Student: The target is a phosphopantetheine binding protein from Pseudonocardiaceae.

Target sequence: MTVETMETSVLEIFRNVLRNADIGEEADFFEAGGDSLLAIDAIQQIGELVGKDLDPVVIFMYPTPASCAGAVMDLG

Starting antibody Fv, numbered sequentially along each chain: VH: EVQLVQSGPELKKPGASVKVSCKASGYTFTKYALNWVRQAPGQGLEWMGWINTKTGKPTYADDFKGRFVFSLDTSVSTAYLQISSLKAEDTAVYYCERLLGGDNWGQGTLVTVSS VL: DIQVTQSPSSLSASVGDRVTITCITSTDVYKYLNWYQQKPGKVPKLLISGASNLQPGVPSRFSGSGSGTDFTLTISSLQPEDVATYYCLQYVTPTFTFGQGTKVEIK

Predicted starting complex, target first:
């Protein structure tokens, strides 16, 4: 999976979890209305996508779709 | 080998300031956040907060919002904890610890605040 | 911030005893709770991540269980080298919280 494909996938997960189709790849999950419960939902979906057991700390540190996708690719 | 090496012990008077450093080596500094943890003599561990080493954005626990400031110098792979207006109750060992990258702790920095 | 309460605050047990330490959180932290060991004069060491994941190099006599608000660290057969203070840490939110610690001694 490429970084660009991962960014698109994470963006769609963030949009669905936040119920906000207007956020872009640089939108901060928490500034866009996310909270810890929504971050758990998002990181679990991302983990299923990549076949890894990911912690919500990934979204805490990398809260945009672009940065989160980069971190998920690097943490393998 | 991942290492976090902290600055040496400090003896300060109440009202002074101190800056503790935590120099990282053996990994890409901006890839892992750093926690700061306090332990007063004979007491438990207190999580103070963490700093995002990529963005420089700190997050503080409620009890550490105020006189405690986290900062970075990424050019030397170093994080800092600054404590202003020191009080006797700030006497403690201060640890840095790497988040998301295994279990790596600095050796701790004893700060003693005594009149 | 989420409150984390450990019990007991201290215990004394014999070599070979089964030891249990509990953490109770003020809100659901799912499985996002770690256990740390701090031997006297040493820096803390991560034993268990995500409630139950034993870290590399940690003896199999250590185990963790629980989810939600109630968590247990178990030492199945206490050894002299297990004299330490044990801490839990929740990380379900960006502001983490340690429990107060449990001091374990050999009687």
């Amino acid at each position: 999976m490429t970084v660009e494909t991962m960014e698109t996938s994470v963006l769609e997960i963030f949009r669905n979890v936040l119920r906000n189709a207007d956020i872009g790849e640089e939108a901060d999950f928490f500034e866009a209305g996310g909270d810890s419960l929504l971050a758990i939902d998002a990181i679990q979906q991302i983990g299923e996508l990549v076949g890894k057991d990911l912690d919500p700390v990934v979204i805490f540190m990398y809260p945009t779709p672009a940065s989160c996708a980069g971190a998920v690719m690097d943490l393998g | 080998e991942v290492q976090l090496v902290q600055s040496g012990p400090e003896l300060k008077k109440p009202g002074a300031s101190v800056k503790v450093s935590c120099k990282a080596s053996g990994y890409t500094f901006t890839k892992y956040a750093l926690n700061w943890v306090r332990q007063a003599p004979g007491q438990g561990l207190e999580w103070m907060g963490w700093i995002n080493t990529k963005t420089g954005k700190p997050t503080y626990a409620d009890d550490f919002k105020g006189r405690f400031v986290f900062s970075l110098d990424t050019s030397v792979s170093t994080a800092y904890l600054q404590i202003s207006s020191l009080k006797a109750e700030d006497t403690a060992v201060y640890y840095c610890e790497r988040l998301l990258g295994g279990d790596n702790w600095g050796q701790g920095t004893l700060v003693t605040v005594s009149s | 911030d989420i409150q984390v309460t450990q019990s007991p605050s201290s215990l004394s047990a014999s070599v070979g005893d089964r030891v249990t330490i509990t953490c109770i959180t003020s809100t659901d932290v799912y499985k996002y709770l770690n256990w740390y060991q701090q031997k006297p004069g040493k820096v803390p060491k991560l034993l268990i991540s995500g409630a139950s994941n034993l870290q590399p190099g940690v003896p199999s006599r250590f185990s963790g269980s629980g989810s939600g608000t109630d968590f247990t660290l178990t030492i199945s057969s206490l050894q002299p080298e297990d004299v330490a203070t044990y801490y839990c840490l929740q990380y379900v939110t960006p502001t983490f919280t340690f429990g107060q610690g449990t001091k374990v001694e050999i009687k």

Tutor: All structures and effects on binding here are computer predictions, not laboratory measurements.

Student: What happens in the first trial, with light Tyr91Trp and Thr93Gly?

Tutor: It scores far below the parent, the best design so far. In CDR-L3, Tyr91 rests against target Asp55 and Val57, while Thr93 grazes target Ser36 and Phe60. The variant has no reliable pose. A larger ring may crowd the site, or glycine may loosen the loop.

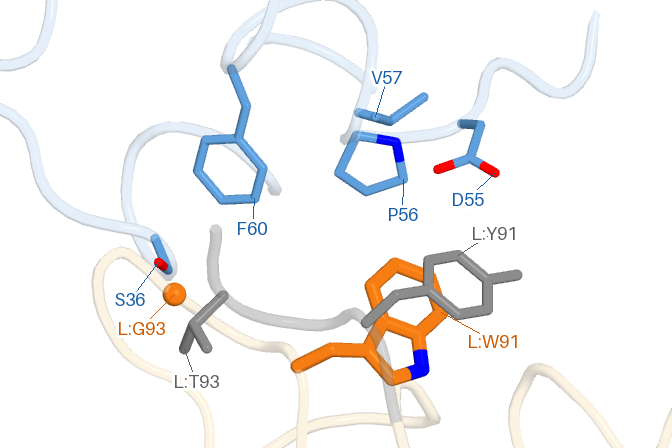
Light Tyr91Trp and Thr93Gly near target Ser36, Asp55, Val57 and Phe60, with old side chains gray, new ones orange and target residues blue. Dashes in these pictures mark polar contacts in a single prediction; the discussion ignores those that don't recur across predictions.

Student: What about light Tyr32Arg with Tyr91Phe?

Tutor: That pair is predicted to be severely damaging. Tyr32 in CDR-L1 covers target Ile40 and Pro56, a nonpolar patch that probably suits a ring better than a charge. Tyr91 also loses its hydroxyl, and without a dependable model I cannot separate the effects.

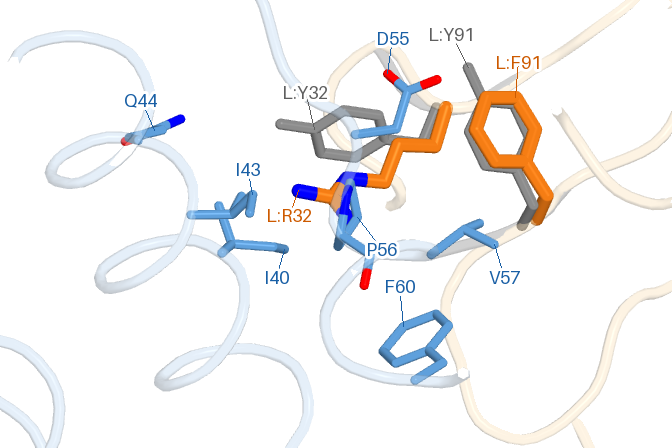
Light Tyr32Arg and Tyr91Phe, laid onto the parent's pose, near target Ile40, Asp55, Pro56 and Val57.

Student: And light Tyr32Ser with Val92Leu?

Tutor: It underperforms badly in silico, and its placement is uncertain. Serine is probably too short to cover target Ile40 and Pro56 as tyrosine does. Leucine also adds bulk in CDR-L3, where Val92 only brushes target Ser36, Ile40 and Phe60.

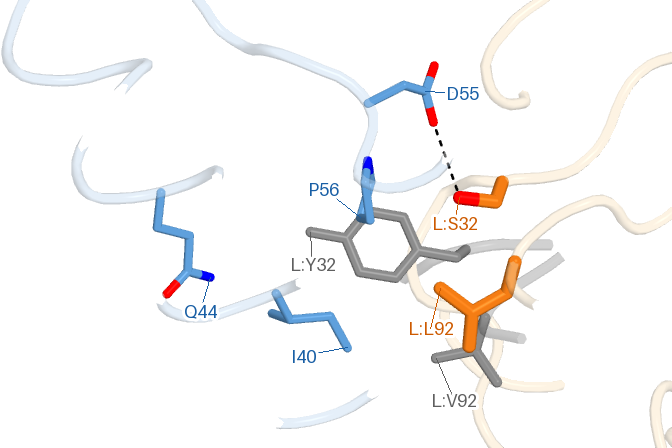
Light Tyr32Ser and Val92Leu near target Ile40, Gln44, Asp55 and Pro56.

Student: How do heavy Thr30Ile and Leu99Asn fare?

Tutor: They score below the parent. Thr30 in CDR-H1 hardly meets target Met61 and Tyr62, but Leu99 in CDR-H3 lies against target Val57. A polar amide may suit that valine poorly, though no trustworthy pose confirms it.

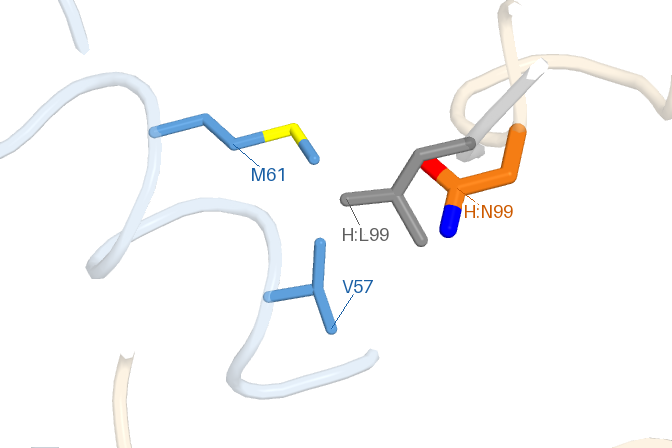
Heavy Leu99Asn near target Val57 and Met61.

Student: Suppose we combine heavy Asn52Val and Lys54Met with light Pro94Phe?

Tutor: The combination is predicted to be very damaging. In CDR-H2, Asn52 hydrogen-bonds to the backbone of target Met61, which a valine side chain cannot do, and Lys54 skims target Tyr62. Light Pro94 sits against target Phe60, where a large ring may not fit. The new arrangement is unresolved, so any of them could be responsible.

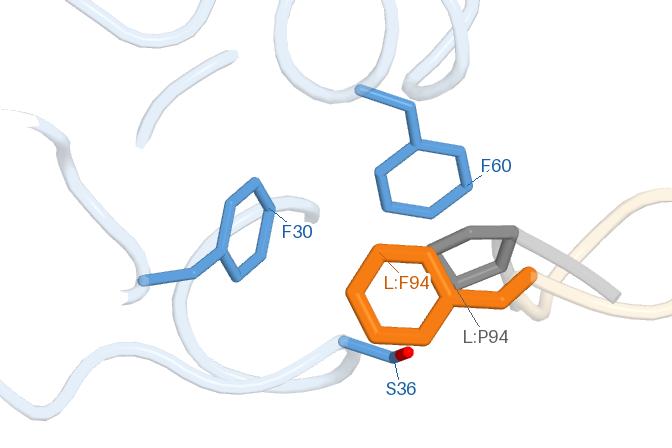
Light Pro94Phe near target Phe30, Ser36 and Phe60.

Student: What of heavy Trp50Tyr with light Val92Ser and Pro94Ser?

Tutor: This underperforms the parent in silico. Trp50 in CDR-H2 spans target Phe60 and Met61. Tyrosine keeps the Met61 packing but trades the Phe60 packing for a hydrogen bond to its backbone. Ser94 still meets target Phe60, Ser92 no longer brushes target Ile40, and heavy Leu100 leaves target Met61. I suspect the new bond does not repay the lost nonpolar coverage.

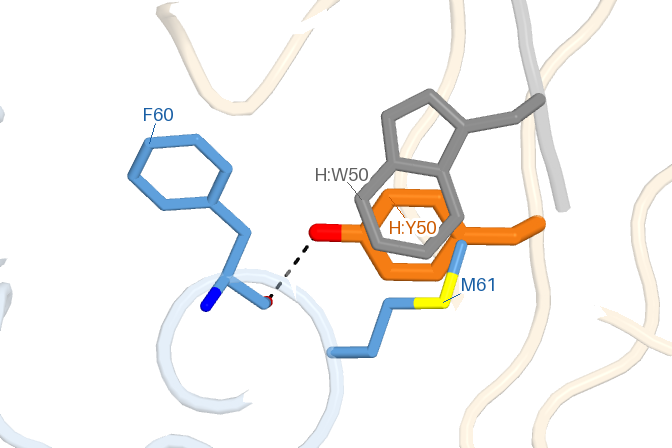
Heavy Trp50Tyr beside target Phe60 and Met61.

Student: How about heavy Tyr32Val and Leu100Tyr?

Tutor: The variant scores below the parent and has no convincing pose. Tyr32 in CDR-H1 is only marginally in contact with target Met61 and Tyr62, whereas Leu100 in CDR-H3 nestles against target Val57 and Met61. A rigid ring may fit there less well than leucine.

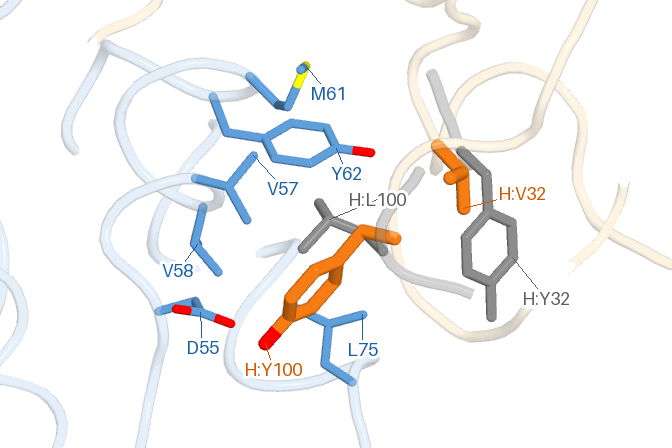
Heavy Leu100Tyr and Tyr32Val near target Val57, Val58, Met61 and Tyr62.

Student: What do heavy Leu99Ile and light Val92Ala do?

Tutor: They outperform the parent in silico, and both are carried forward. Ile99 meets target Val57 as leucine does, and Ala92, like valine, just brushes target Ser36, Ile40 and Phe60. Both stay nonpolar, and these unchanged contacts do not explain the gain.

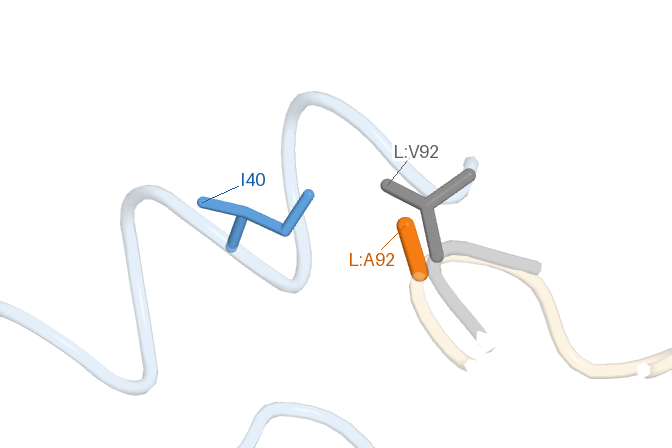
Light Val92Ala near target Ile40.

Student: What about light Tyr91Lys, Thr93Leu and Thr95Val?

Tutor: That set is predicted to be damaging. In the new parent, Tyr91 packs against target Asp55 and Thr93 against target Ser36. Their replacements make only glancing contacts, so the lysine gains no salt bridge, although light Tyr32 now reaches target Asp55. Neither threonine nor valine at 95 steadily touches the target.

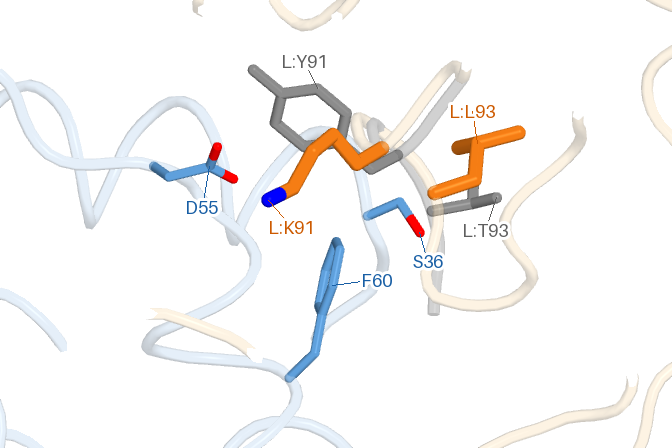
Light Tyr91Lys and Thr93Leu near target Ser36, Asp55 and Phe60.

Student: And heavy Lys31Phe with light Tyr91Leu and Ala92Asn?

Tutor: It scores far below the parent, with no settled pose. Lys31 in CDR-H1 makes a backbone hydrogen bond to target Tyr62 and a salt bridge with target Asp74, and phenylalanine cannot supply that charge. The light changes put a purely nonpolar side chain by target Asp55 and a polar one near target Ile40, which may also hurt.

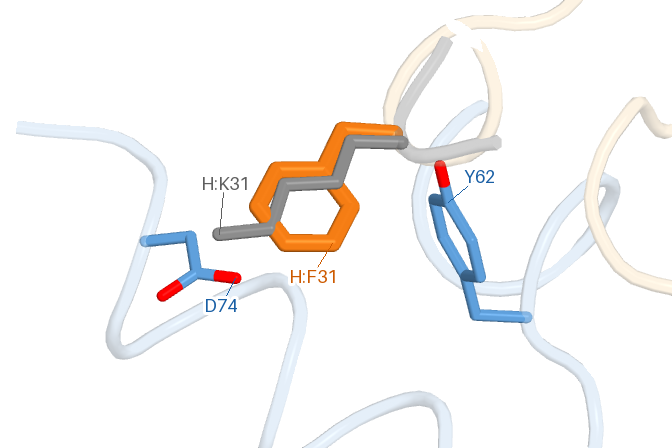
Heavy Lys31Phe, laid onto the parent's pose, near target Tyr62 and Asp74.

Student: What if we make just light Tyr91Lys and Thr93Leu?

Tutor: The pair is predicted to be tolerated, about level with the parent, which stays. Lys91 now forms a salt bridge with target Asp55, and Leu93 trades target Ser36 for Pro56, Val57 and Phe60. Heavy Trp50 shifts from target Met61 to Val57. Heavy Asn52 and Lys54 pack on Met61, but Asn52 loses its hydrogen bond, and light Tyr30 leaves target Leu37. Gains and losses seem to cancel. The comparison also implicates Thr95Val in the earlier drop, perhaps through loop shape.

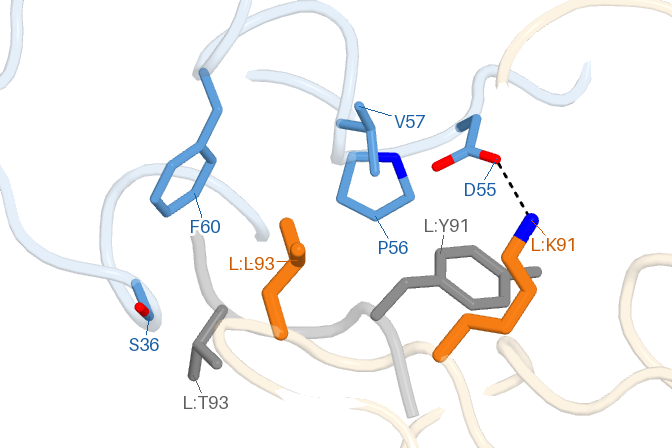
Light Thr93Leu and Tyr91Lys near target Ser36, Asp55, Pro56, Val57 and Phe60.

Student: How does heavy Trp50Glu fare with light Lys31Leu and Tyr32Phe?

Tutor: It underperforms the parent by a wide margin in silico, and cannot be placed with confidence. Glutamate replaces the ring covering target Phe60 and Met61 with a charge, and leucine gives up the salt bridge from light Lys31 to target Asp53. Phenylalanine retains a ring for target Ile40 and Pro56, so it looks the mildest change, though that is an inference.

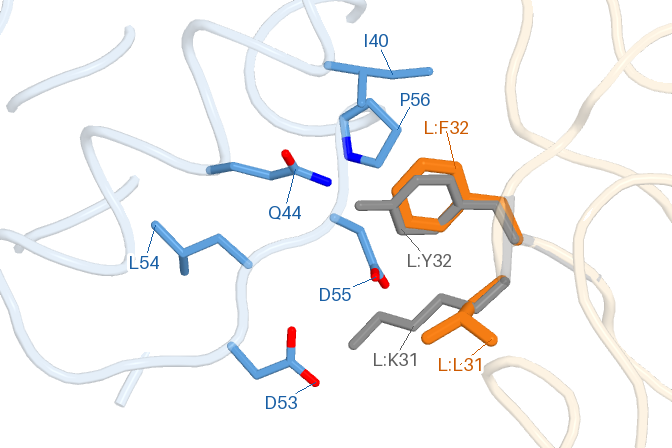
Light Tyr32Phe and Lys31Leu, laid onto the parent's pose, near target Ile40, Asp53 and Pro56.

Student: What happens with light Tyr30Glu, Thr93Val and Pro94Val?

Tutor: Together they are predicted to be highly damaging. Tyr30 in CDR-L1 lies on target Leu37 and Ile40, while glutamate only skims target Ile40 and Gln44. The valines preserve the contacts with target Ser36 and Phe60. Losing the ring is therefore the likeliest cause, though it is not isolated.

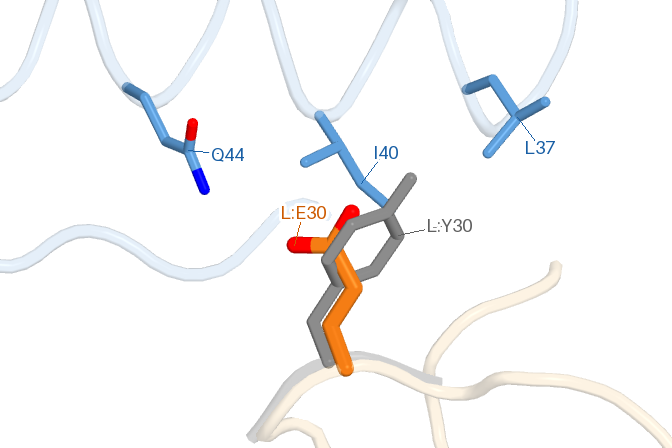
Light Tyr30Glu near target Leu37, Ile40 and Gln44.

Student: And light Thr93Leu with Phe96Trp?

Tutor: This scores well below the parent. Thr93 contacts target Ser36, and Phe96 in CDR-L3 contacts target Val57. Both replacements are larger and might crowd the loop in this setting, but the pose is too uncertain to tell.

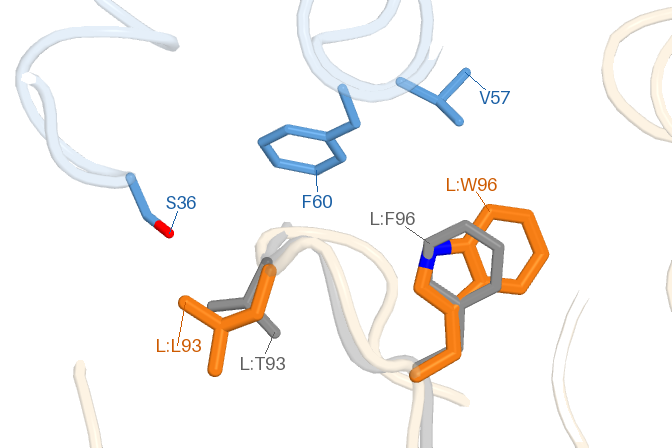
Light Thr93Leu and Phe96Trp near target Ser36, Val57 and Phe60.

Student: What about light Tyr91Leu with Thr93Met?

Tutor: It underperforms sharply in silico. Leu91 packs against target Val57 instead of Asp55, and Met93 merely grazes target Ser36 and Phe60. Heavy Tyr32 gains a backbone hydrogen bond to target Tyr62, which apparently does not offset the lost contacts.

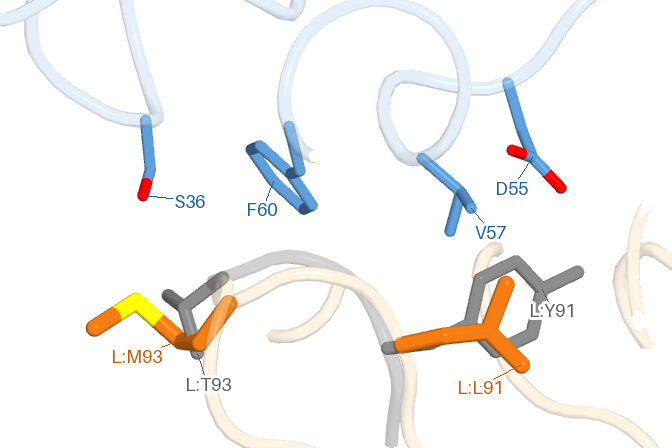
Light Tyr91Leu and Thr93Met near target Ser36, Asp55, Val57 and Phe60.

Student: How do heavy Trp50Tyr and Lys57Asn do?

Tutor: They score far below the parent. Tyr50 keeps target Met61 but loses Phe60, and light Thr93 slips off target Ser36. Heavy position 57 has no lasting target contact either way. Both Tyr50 variants lose packing on Phe60, suggesting that tryptophan's broader ring matters.

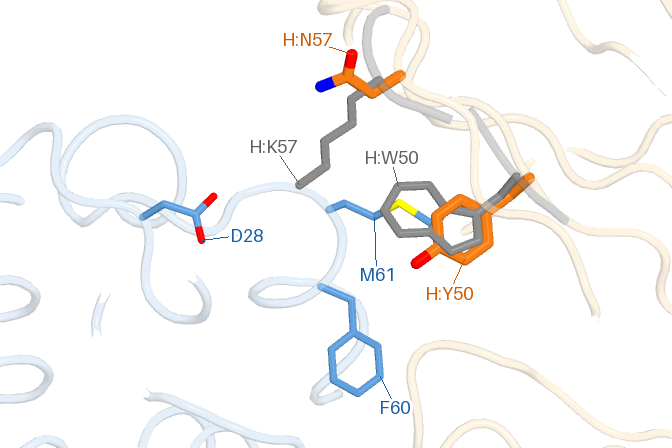
Heavy Trp50Tyr and Lys57Asn near target Asp28, Phe60 and Met61.

Student: What if light Tyr91Lys, Thr93Leu and Phe96Trp come together?

Tutor: The trio is predicted to be advantageous and becomes the parent. Lys91 turns packing on target Asp55 into a salt bridge, Trp96 keeps the contact with target Val57, and Leu93 only brushes target Ser36 and Phe60. Heavy Trp50 also reaches target Val57, while heavy Lys31 loses its hydrogen bond to target Tyr62.

Without Trp96 this set is neutral, and without Lys91 it is very damaging, so each appears to need the other here. Perhaps the slimmer lysine makes room for tryptophan.

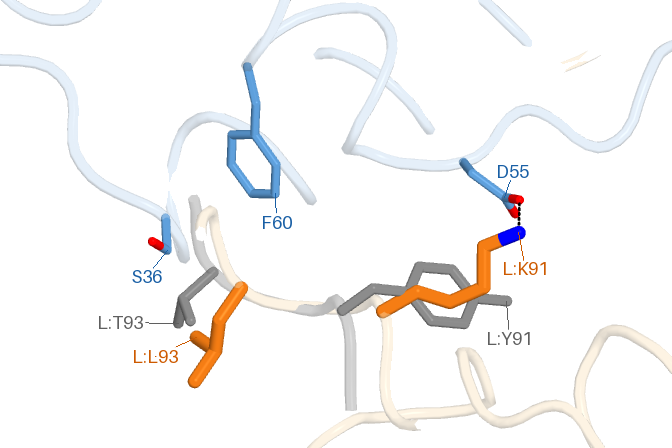
Light Tyr91Lys and Thr93Leu near target Ser36, Asp55 and Phe60.

Student: And heavy Tyr32Thr with light Leu93Phe and Pro94Ala?

Tutor: The variant scores below the parent. Phe93 gains packing on target Ser36 and Ile40, Ala94 still meets target Phe60, and heavy position 32 shifts its faint contacts from target Asp74 and Leu75 to Met61 and Tyr62. However, light Tyr32 loses target Ile40, heavy Trp50 loses target Val57, and heavy Leu100 exchanges target Val58 for Met61. The new ring may displace useful neighbors.

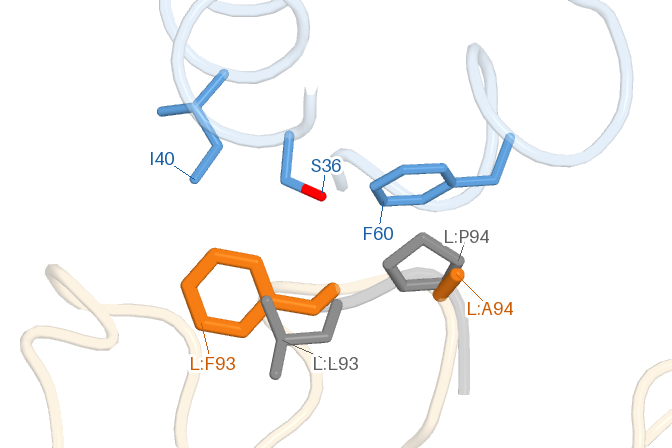
Light Leu93Phe and Pro94Ala near target Ser36, Ile40 and Phe60.

Student: Which design is best overall?

Tutor: The one carrying heavy Leu99Ile and light Tyr91Lys, Val92Ala, Thr93Leu and Phe96Trp. It scores far above the starting design, with moderate confidence in its predicted interface.

Its sequence: VH: EVQLVQSGPELKKPGASVKVSCKASGYTFTKYALNWVRQAPGQGLEWMGWINTKTGKPTYADDFKGRFVFSLDTSVSTAYLQISSLKAEDTAVYYCERILGGDNWGQGTLVTVSS VL: DIQVTQSPSSLSASVGDRVTITCITSTDVYKYLNWYQQKPGKVPKLLISGASNLQPGVPSRFSGSGSGTDFTLTISSLQPEDVATYYCLQKALPTWTFGQGTKVEIK

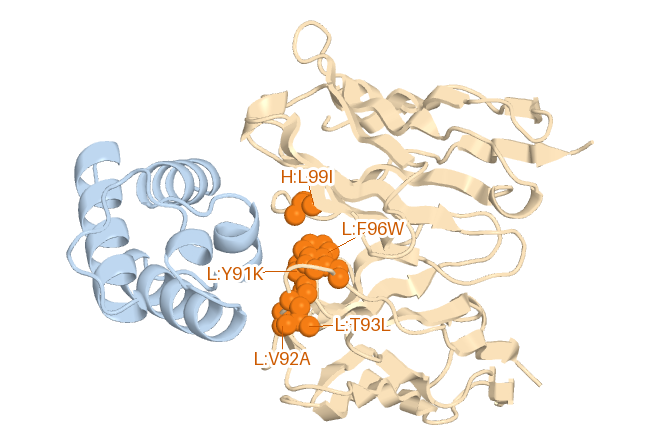
The whole final complex, with the target pale blue, the binder pale orange and side chains that differ from the start as orange spheres.

Student: So what does this target want from a binder?

Tutor: The predictions favor nonpolar coverage of target Val57, Val58, Phe60 and Met61, supplied by heavy Ala33, Trp50 and Leu100 and light Pro94 and Trp96. They also favor aromatic rings at light 30 and 32 over target Leu37, Ile40 and Pro56. Hydrogen bonds run from light Tyr32 to target Gln44 and from heavy Asn52 to the backbone of target Met61. Lysines suit the target's acidic residues: light Lys31 pairs with Asp53, light Lys91 with Asp55, and heavy Lys54 with Asp74, which heavy Lys31 also contacts.

The predictions argue against shrinking heavy Trp50, putting charges on the nonpolar patches, replacing light Thr95 with valine, or adding light Trp96 while Tyr91 remains. Since every trial combines changes, most of these preferences remain inferences.